The target was 3-dehydroquinate dehydratase, a shikimate pathway enzyme, from an archaeon of the TACK group. Its site combined a largely nonpolar helical surface with neighboring loops and the end of the chain.

Target sequence: MERAFKMGADLVELRVDLIWDELPSADSLSSLISGFNDRVIITYRSRAHGGKGESQDVEWLRSVSKICGYVDVEYENSRIGIGNAIFSWHDPSGTPSYEELLSISEELLSLGGIAKIVTYARDEREAYRVLSLYKLEHRRRLVAFSMGERGSFSRRLSAALGSPLIYSYLGKAAAEGQISLDEAVLLKELLS

Starting 64-residue minibinder: MVKLEPTKNPKLAYEYIKNVMGPVAKVLADIKSKSGDPEVVRDLSRILNTLDEVKEYFKRLAEQ

Computed backbone of the complex, before any changes:
Amino acid sequence: MERAFKMGADLVELRVDLIWDELPSADSLSSLISGFNDRVIITYRSRAHGGKGESQDVEWLRSVSKICGYVDVEYENSRIGIGNAIFSWHDPSGTPSYEELLSISEELLSLGGIAKIVTYARDEREAYRVLSLYKLEHRRRLVAFSMGERGSFSRRLSAALGSPLIYSYLGKAAAEGQISLDEAVLLKELLS
Amino acid sequence: MVKLEPTKNPKLAYEYIKNVMGPVAKVLADIKSKSGDPEVVRDLSRILNTLDEVKEYFKRLAEQ
Repeated sequence: MERAFKMGADLVELRVDLIWDELPSADSLSSLISGFNDRVIITYRSRAHGGKGESQDVEWLRSVSKICGYVDVEYENSRIGIGNAIFSWHDPSGTPSYEELLSISEELLSLGGIAKIVTYARDEREAYRVLSLYKLEHRRRLVAFSMGERGSFSRRLSAALGSPLIYSYLGKAAAEGQISLDEAVLLKELLS
Repeated sequence: MVKLEPTKNPKLAYEYIKNVMGPVAKVLADIKSKSGDPEVVRDLSRILNTLDEVKEYFKRLAEQ
């Protein structure tokens, strides 16, 4: 964690579903991230959204939101009323219609936090669909891109279109098409 | 993860959009012009419009 910040990362995402078999308490997580709390995103990604976790527990999300910078709240739980949420929606196997994506994005954006939409692109056309959600009026409030080899370009283009965040990795890529931390820092310097 | 904050150097951001994303936009426009798929044409039109609006946004900031 400290190494990522020394290399230029602004935030670190802690994927709870990938690290622990049982859900840790907010107190355990607070101790683990002590000194970095405001710069940590706590994410428990459910299987439905492409992760390894069970459904998100609302009580747990509330407890964790008090000890970190951001908590990822999946679409089904978006009415939770947390002020530091990234409201996220994922289709790990494909890309729905533009109308469905637009409806989801508008709902998530109405909640006042960061909206995040990630799909799997079977071809470039599906990535164009996701990227078409960006509007200048929502600058720095929408993260939208596609996974998959054919959609990997969408992560870089999302930065130019207005994404508040560039997701990156240290060392070996954890997901197809991820941007290295070095590339993300370079893009930050060019666009900020 | 890298946070993209409000720009501190709008002139540099404008030059990046113009000089680096400009060629990318030309490729996207070419794909759009050759596509027979109405969905692709519509989606690329939205993307290209947003890139242009972002470019103009940074241009205005650089002129302040």

The binder's N-terminal tail ran along target Pro164 to Tyr167, its first helix touched target Ala160, Leu190 and Leu191, and its second helix stretched from target Arg125 to Arg139. All structures and effects came from computational prediction, and none was measured. Each variant was compared with the template, the best design up to that point.

## Variant 1: positions 1 and 58

Two binder substitutions came together: methionine 1 to lysine and phenylalanine 58 to lysine. Met1 had nestled among target Leu11, Ile41, Leu165 and Tyr167, while Phe58 rested against target Arg139. The pair was expected to reduce affinity sharply. No reliable binding arrangement emerged. Charge in a nonpolar pocket and repulsion from the arginine were both plausible causes.

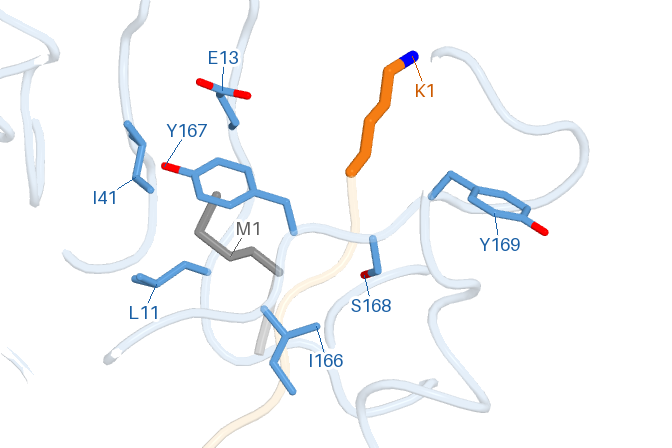
Methionine 1 to lysine, overlaid on the earlier pose near target Leu11, Ile41 and Tyr167, with the old side chain gray, the new one orange and target residues blue. Dashes in these pictures mark polar contacts in a single prediction; the description keeps to bonds found in a majority of the models.

## Variant 2: position 4

Binder leucine 4, which touched target Arg140, Ala159, Pro164, Ile166 and Lys188, was changed to methionine. Predicted affinity stayed about level. Methionine kept the backbone hydrogen bonds and traded target Ala159 for Ser163 and Leu191, suggesting room for either nonpolar chain.

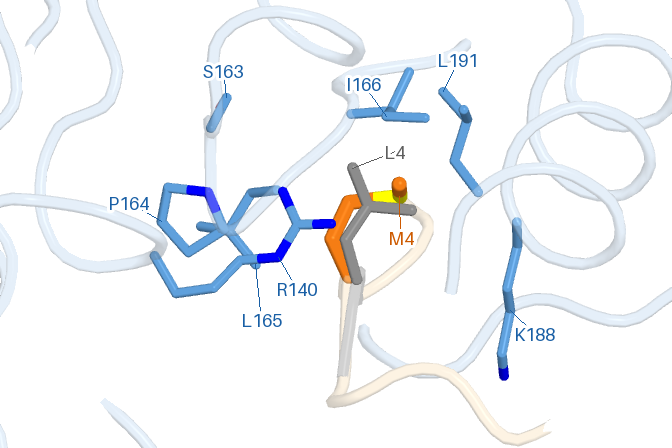
Leucine 4 to methionine beside target Arg140, Pro164, Ile166 and Lys188.

## Variant 3: positions 3 and 39

The binder received lysine 3 to tyrosine and glutamate 39 to serine. Lys3 had lain against target Asp10, Leu11 and Leu165, and Glu39 had formed a salt bridge with target Arg129. Little change in affinity was expected. Tyr3 retained the backbone hydrogen bond to target Asp10, while Ser39 made no lasting contact, so the salt bridge seemed dispensable.

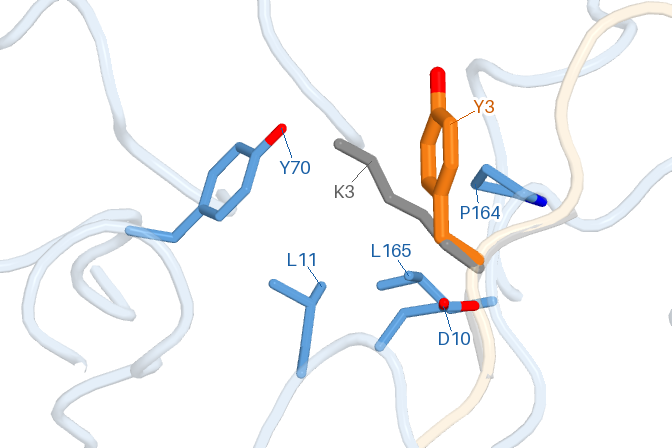
Lysine 3 to tyrosine near target Asp10, Leu11 and Leu165.

## Variant 4: positions 3 and 39

Lysine 3 to tyrosine was next paired with glutamate 39 to tryptophan, disturbing the same binder contacts around target Asp10 and Arg129. The combination was expected to leave affinity much as it was. Tyr3 reached target Pro164, but Trp39 found no stable partner. Position 39 was probably too exposed for its identity to matter much.

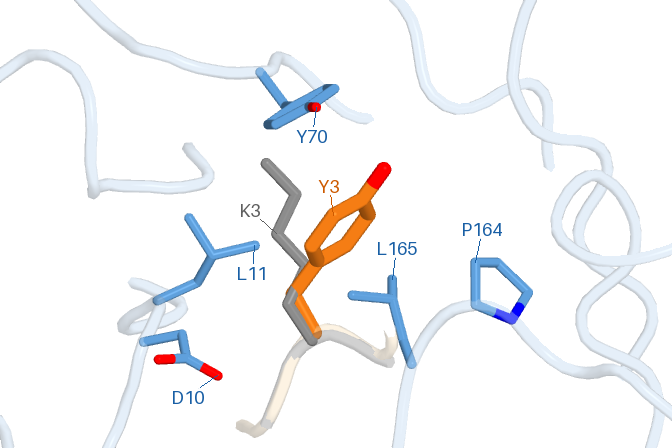
Lysine 3 to tyrosine alongside target Asp10, Pro164 and Leu165.

## Variant 5: position 1

Binder methionine 1 to phenylalanine placed a ring in the pocket lined by target Leu11, Ile41, Leu165 and Tyr167. This was expected to reduce affinity. Phe1 kept those neighbors and also met target Glu13, while binder Lys3 lost target Leu11. A rigid ring presumably fitted less comfortably than flexible methionine.

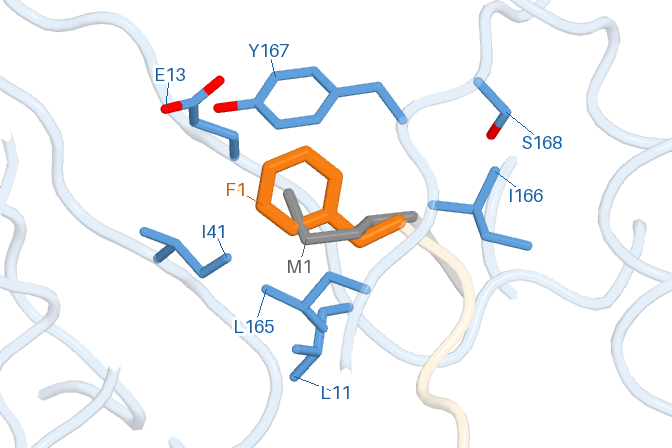
Phenylalanine replacing methionine 1 among target Leu11, Glu13, Ile41 and Tyr167.

## Variant 6: positions 1 and 3

Methionine 1 to tryptophan accompanied lysine 3 to valine, altering the binder's pocket residue and its neighbor against target Asp10, Leu11 and Leu165. A reduction in affinity was expected. Trp1 reached target Val143 and hydrogen-bonded to target Glu13, and Val3 preserved the lysine's contacts. Given variant 5, the ring was the likelier cause, despite its added contacts.

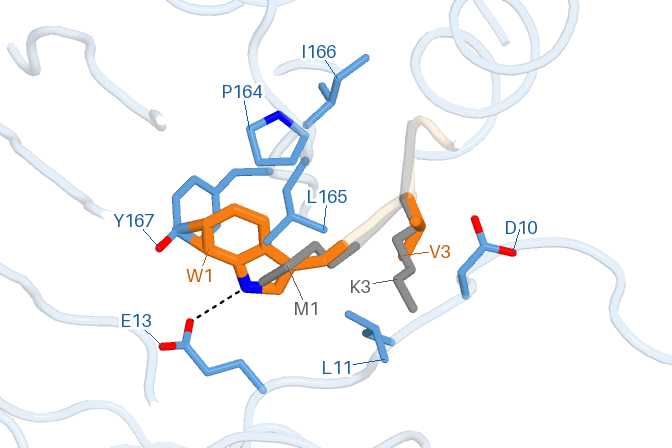
Methionine 1 to tryptophan and lysine 3 to valine near target Asp10, Leu11, Glu13 and Leu165.

## Variant 7: positions 6 and 58

The binder substitutions were proline 6 to glycine and phenylalanine 58 to tyrosine. Pro6 had no consistent partner, and Phe58 leaned on target Arg139. Together they were expected to enhance affinity, and both entered the template. Tyr58 hydrogen-bonded to target Arg139, Arg140 and the backbone of Leu191, while Gly6 only grazed the target. The new hydroxyl or a more flexible tail could have been responsible.

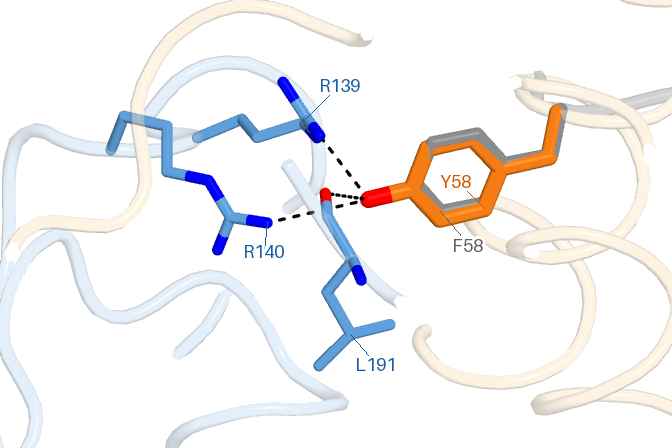
Phenylalanine 58 to tyrosine beside target Arg139, Arg140 and Leu191.

## Variant 8: position 21

In the binder's first helix, methionine 21 to glutamate replaced a side chain touching target Ala160. The substitution was expected to enhance affinity and was carried forward. Glu21 itself made no persistent contact, but binder Val20 and Leu51 now met target Ala160, and binder Tyr57 hydrogen-bonded to target Arg139. The helices may have settled differently, though the contacts gave no direct explanation.

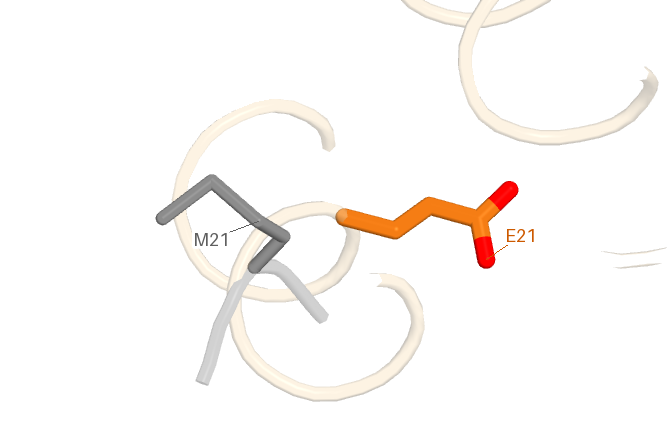
Methionine 21 to glutamate, with the old binder overlaid on the new pose and no target residue near enough to draw.

## Variant 9: positions 7 and 23

Threonine 7 to valine came with proline 23 to methionine. Binder Thr7 had hydrogen-bonded to target Arg139, whereas Pro23 had no regular contact. Enhanced affinity was expected, making this the new template. Val7 only brushed the target and Met23 stayed clear. Binder Leu4 gained target Ser192 and binder Leu12 gained target Leu190, while binder Val20 and Leu51 left target Ala160. Removing a helical proline might have steadied the fold, but neither substitution was tested alone.

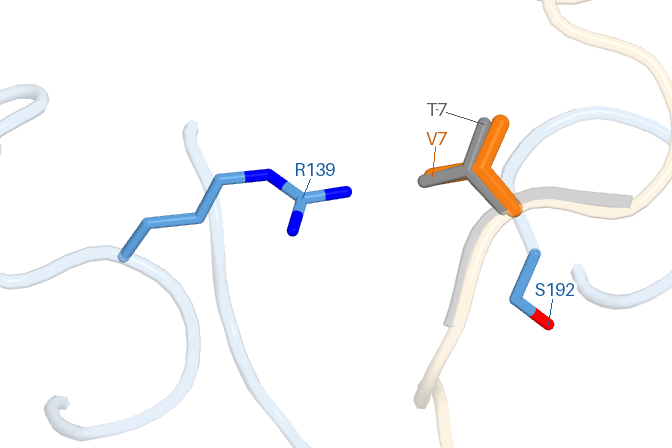
Threonine 7 to valine near target Arg139 and Ser192.

## Variant 10: positions 40 and 58

This variant combined valine 40 to leucine with tyrosine 58 to phenylalanine. Binder Val40 sat against target Arg125 and Tyr128, and Tyr58 bonded to target Arg139, Arg140 and Leu191. Affinity was expected to hold roughly steady. Leu40 kept the same partners, while Phe58 lost the hydrogen bonds and simply rested on target Arg139. Unless leucine compensated, the hydroxyl mattered less than variant 7 had suggested.

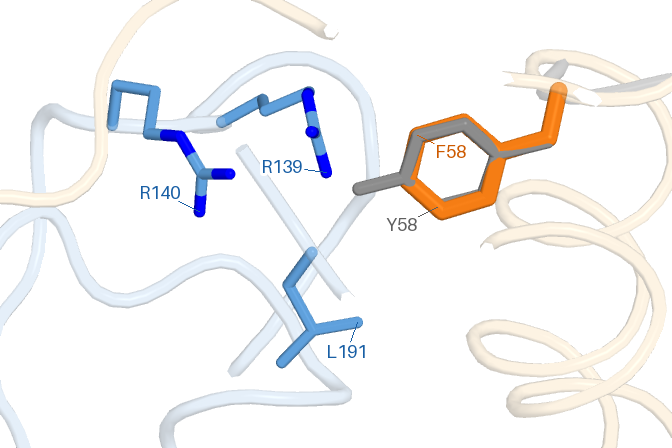
Tyrosine 58 to phenylalanine by target Arg139, Arg140 and Leu191.

## Variant 11: positions 7 and 43

Two binder side chains grew longer: valine 7 to leucine and aspartate 43 to glutamate. Val7 had skimmed target Arg139 and Ser192, and Asp43 had fitted against target Tyr128, Arg129 and Ser132. A large reduction in affinity was expected. Glu43 gained a salt bridge to target Arg129 but lost Ser132. Leu7 made a backbone hydrogen bond to target Ser192, which binder Leu4 no longer touched. Either extension could have upset the fit.

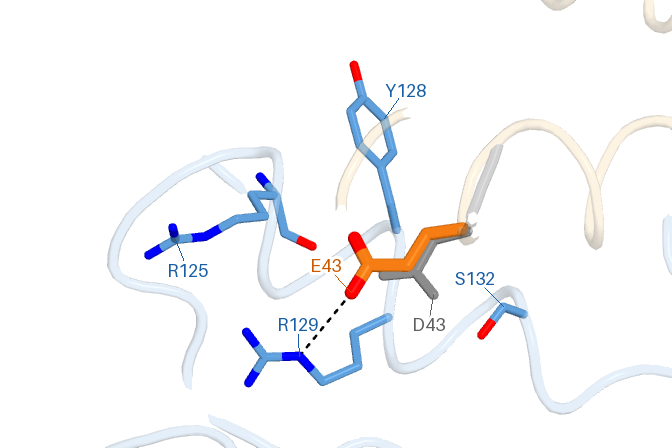
Aspartate 43 to glutamate near target Tyr128, Arg129 and Ser132.

## Variant 12: positions 1 and 43

Methionine 1 to phenylalanine, in the pocket by target Leu11, was joined by aspartate 43 to glutamine, beside target Tyr128, Arg129 and Ser132. These binder substitutions were expected to reduce affinity greatly. Phe1 lost target Leu165, and although Gln43 made a backbone hydrogen bond with target Ser132, binder Ile47 lost that serine. Phe1 alone had cost less on an earlier template, hinting that position 43 preferred a short side chain.

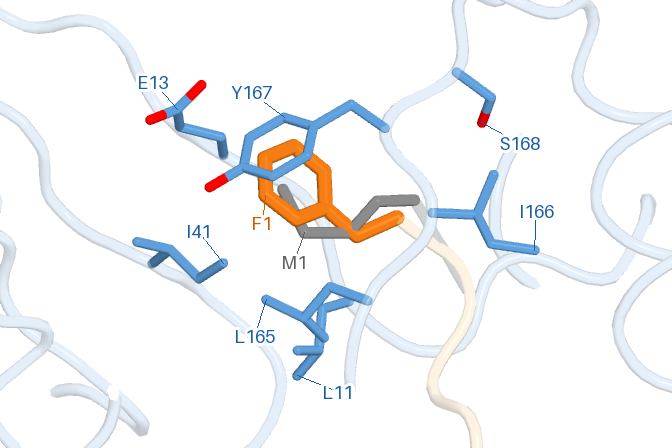
Methionine 1 to phenylalanine amid target Leu11, Glu13, Ile41 and Tyr167.

## Variant 13: position 44

Binder leucine 44, which rested on target Tyr128, was changed to tryptophan. This alone was expected to reduce affinity severely. Trp44 still touched the tyrosine, but binder Asp43 lost target Ser132. The bulky ring may have wedged the helix out of position.

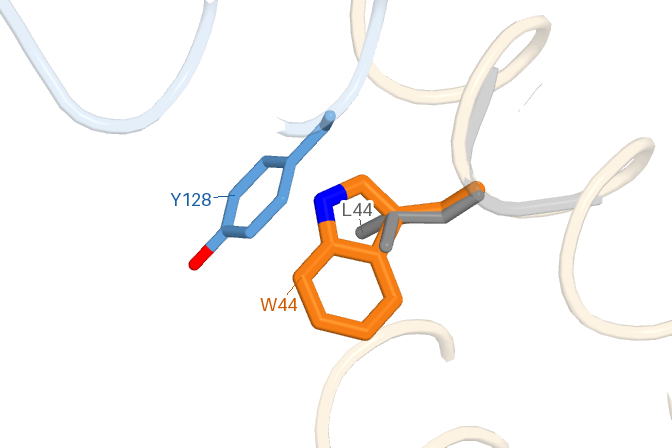
Leucine 44 to tryptophan against target Tyr128.

## Variant 14: position 8

Lysine 8 to arginine altered a binder residue that touched target Ser192 and shared a backbone hydrogen bond with it. No appreciable shift in affinity was expected. Arg8 preserved both interactions, as seemed natural for a similarly long, positive side chain.

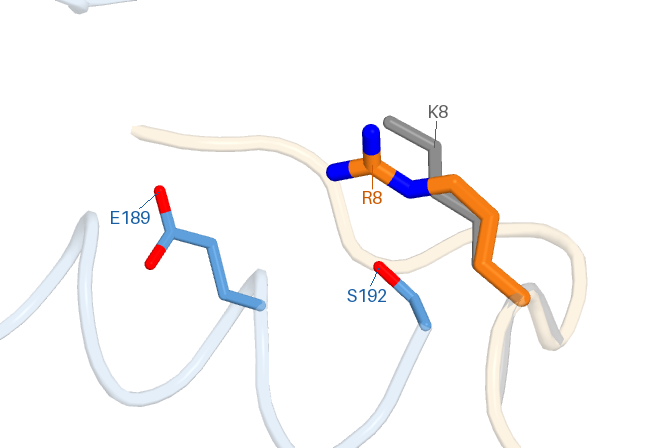
Lysine 8 to arginine near target Glu189 and Ser192.

## Variant 15: position 46

Binder arginine 46, lying against target Tyr98 and Ser132, was changed to tyrosine. The expected affinity was essentially unchanged. Tyr46 kept both partners, and binder Arg42 also reached target Tyr98. The charge at position 46 appeared unnecessary.

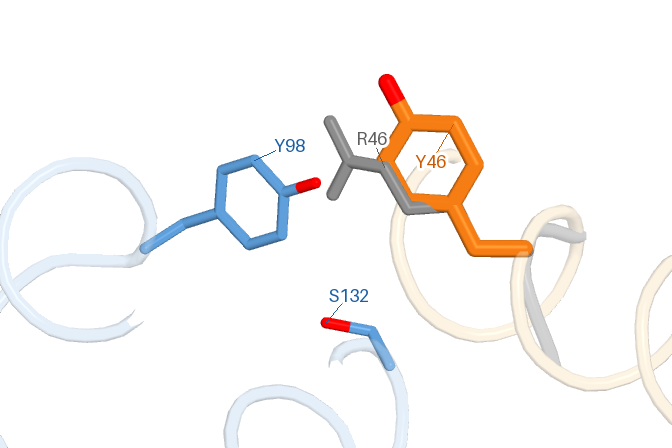
Arginine 46 to tyrosine beside target Tyr98 and Ser132.

## Variant 16: position 46

Arginine 46 to tryptophan put a larger ring on the binder beside target Tyr98 and Ser132. It was expected neither to enhance nor to reduce affinity noticeably. Trp46 held the same contacts, although binder Asp43 lost target Arg129. This edge of the site was probably open enough for bulk.

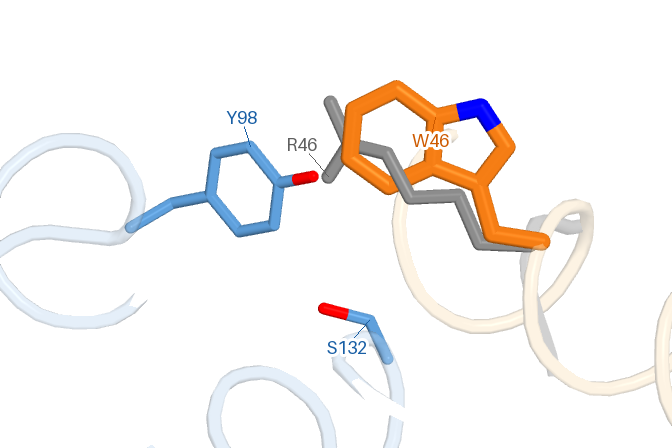
Arginine 46 to tryptophan next to target Tyr98 and Ser132.

## Variant 17: positions 44 and 47

Leucine 44 to threonine was combined with isoleucine 47 to tyrosine. Both binder residues had touched target Tyr128, and Ile47 also met target Leu131, Ser132 and Leu161. The pair was expected to reduce affinity. Thr44 stayed on target Tyr128, but Tyr47 lost target Leu161, and binder Val40 slipped off target Tyr128. Added polarity or altered shape at either position may have spoiled this nonpolar patch.

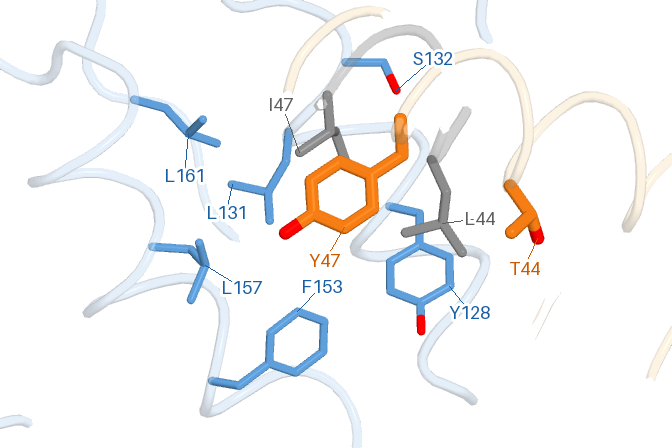
Leucine 44 to threonine and isoleucine 47 to tyrosine near target Tyr128, Leu131, Ser132 and Leu161.

## The resulting design and the target's preferences

Variant 9 was the best overall, carrying binder Gly6, Val7, Glu21, Met23 and Tyr58. It had a confidently modelled interface and was expected to enhance affinity greatly over the start.

Final sequence: MVKLEGVKNPKLAYEYIKNVEGMVAKVLADIKSKSGDPEVVRDLSRILNTLDEVKEYYKRLAEQ

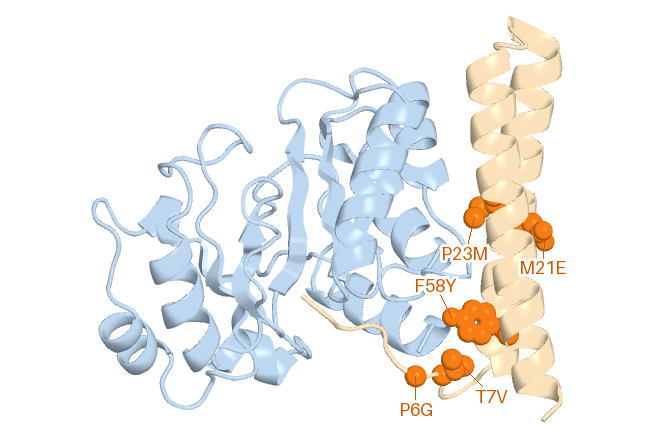
The whole final complex, with the target pale blue, the binder pale orange and side chains differing from the start as orange spheres.

The predictions favored a tail held by backbone hydrogen bonds, with flexible, nonpolar binder Met1 in the pocket by target Leu11 and leucine or methionine at position 4. Around target Tyr128, they favored short Asp43 and aliphatic Leu44 and Ile47 on the binder. An aromatic residue at binder position 58 suited target Arg139, with no clear need for a hydroxyl. Binder positions 3, 8, 39, 40 and 46 tolerated the alternatives seen in the neutral variants, while the gains involving positions 6, 7, 21 and 23 appeared indirect.

The clearest things to avoid were rings at binder positions 1 and 44. The predictions also argued, through paired substitutions only, against lysine at 1 or 58, leucine at 7, longer side chains at 43, and threonine at 44 with tyrosine at 47.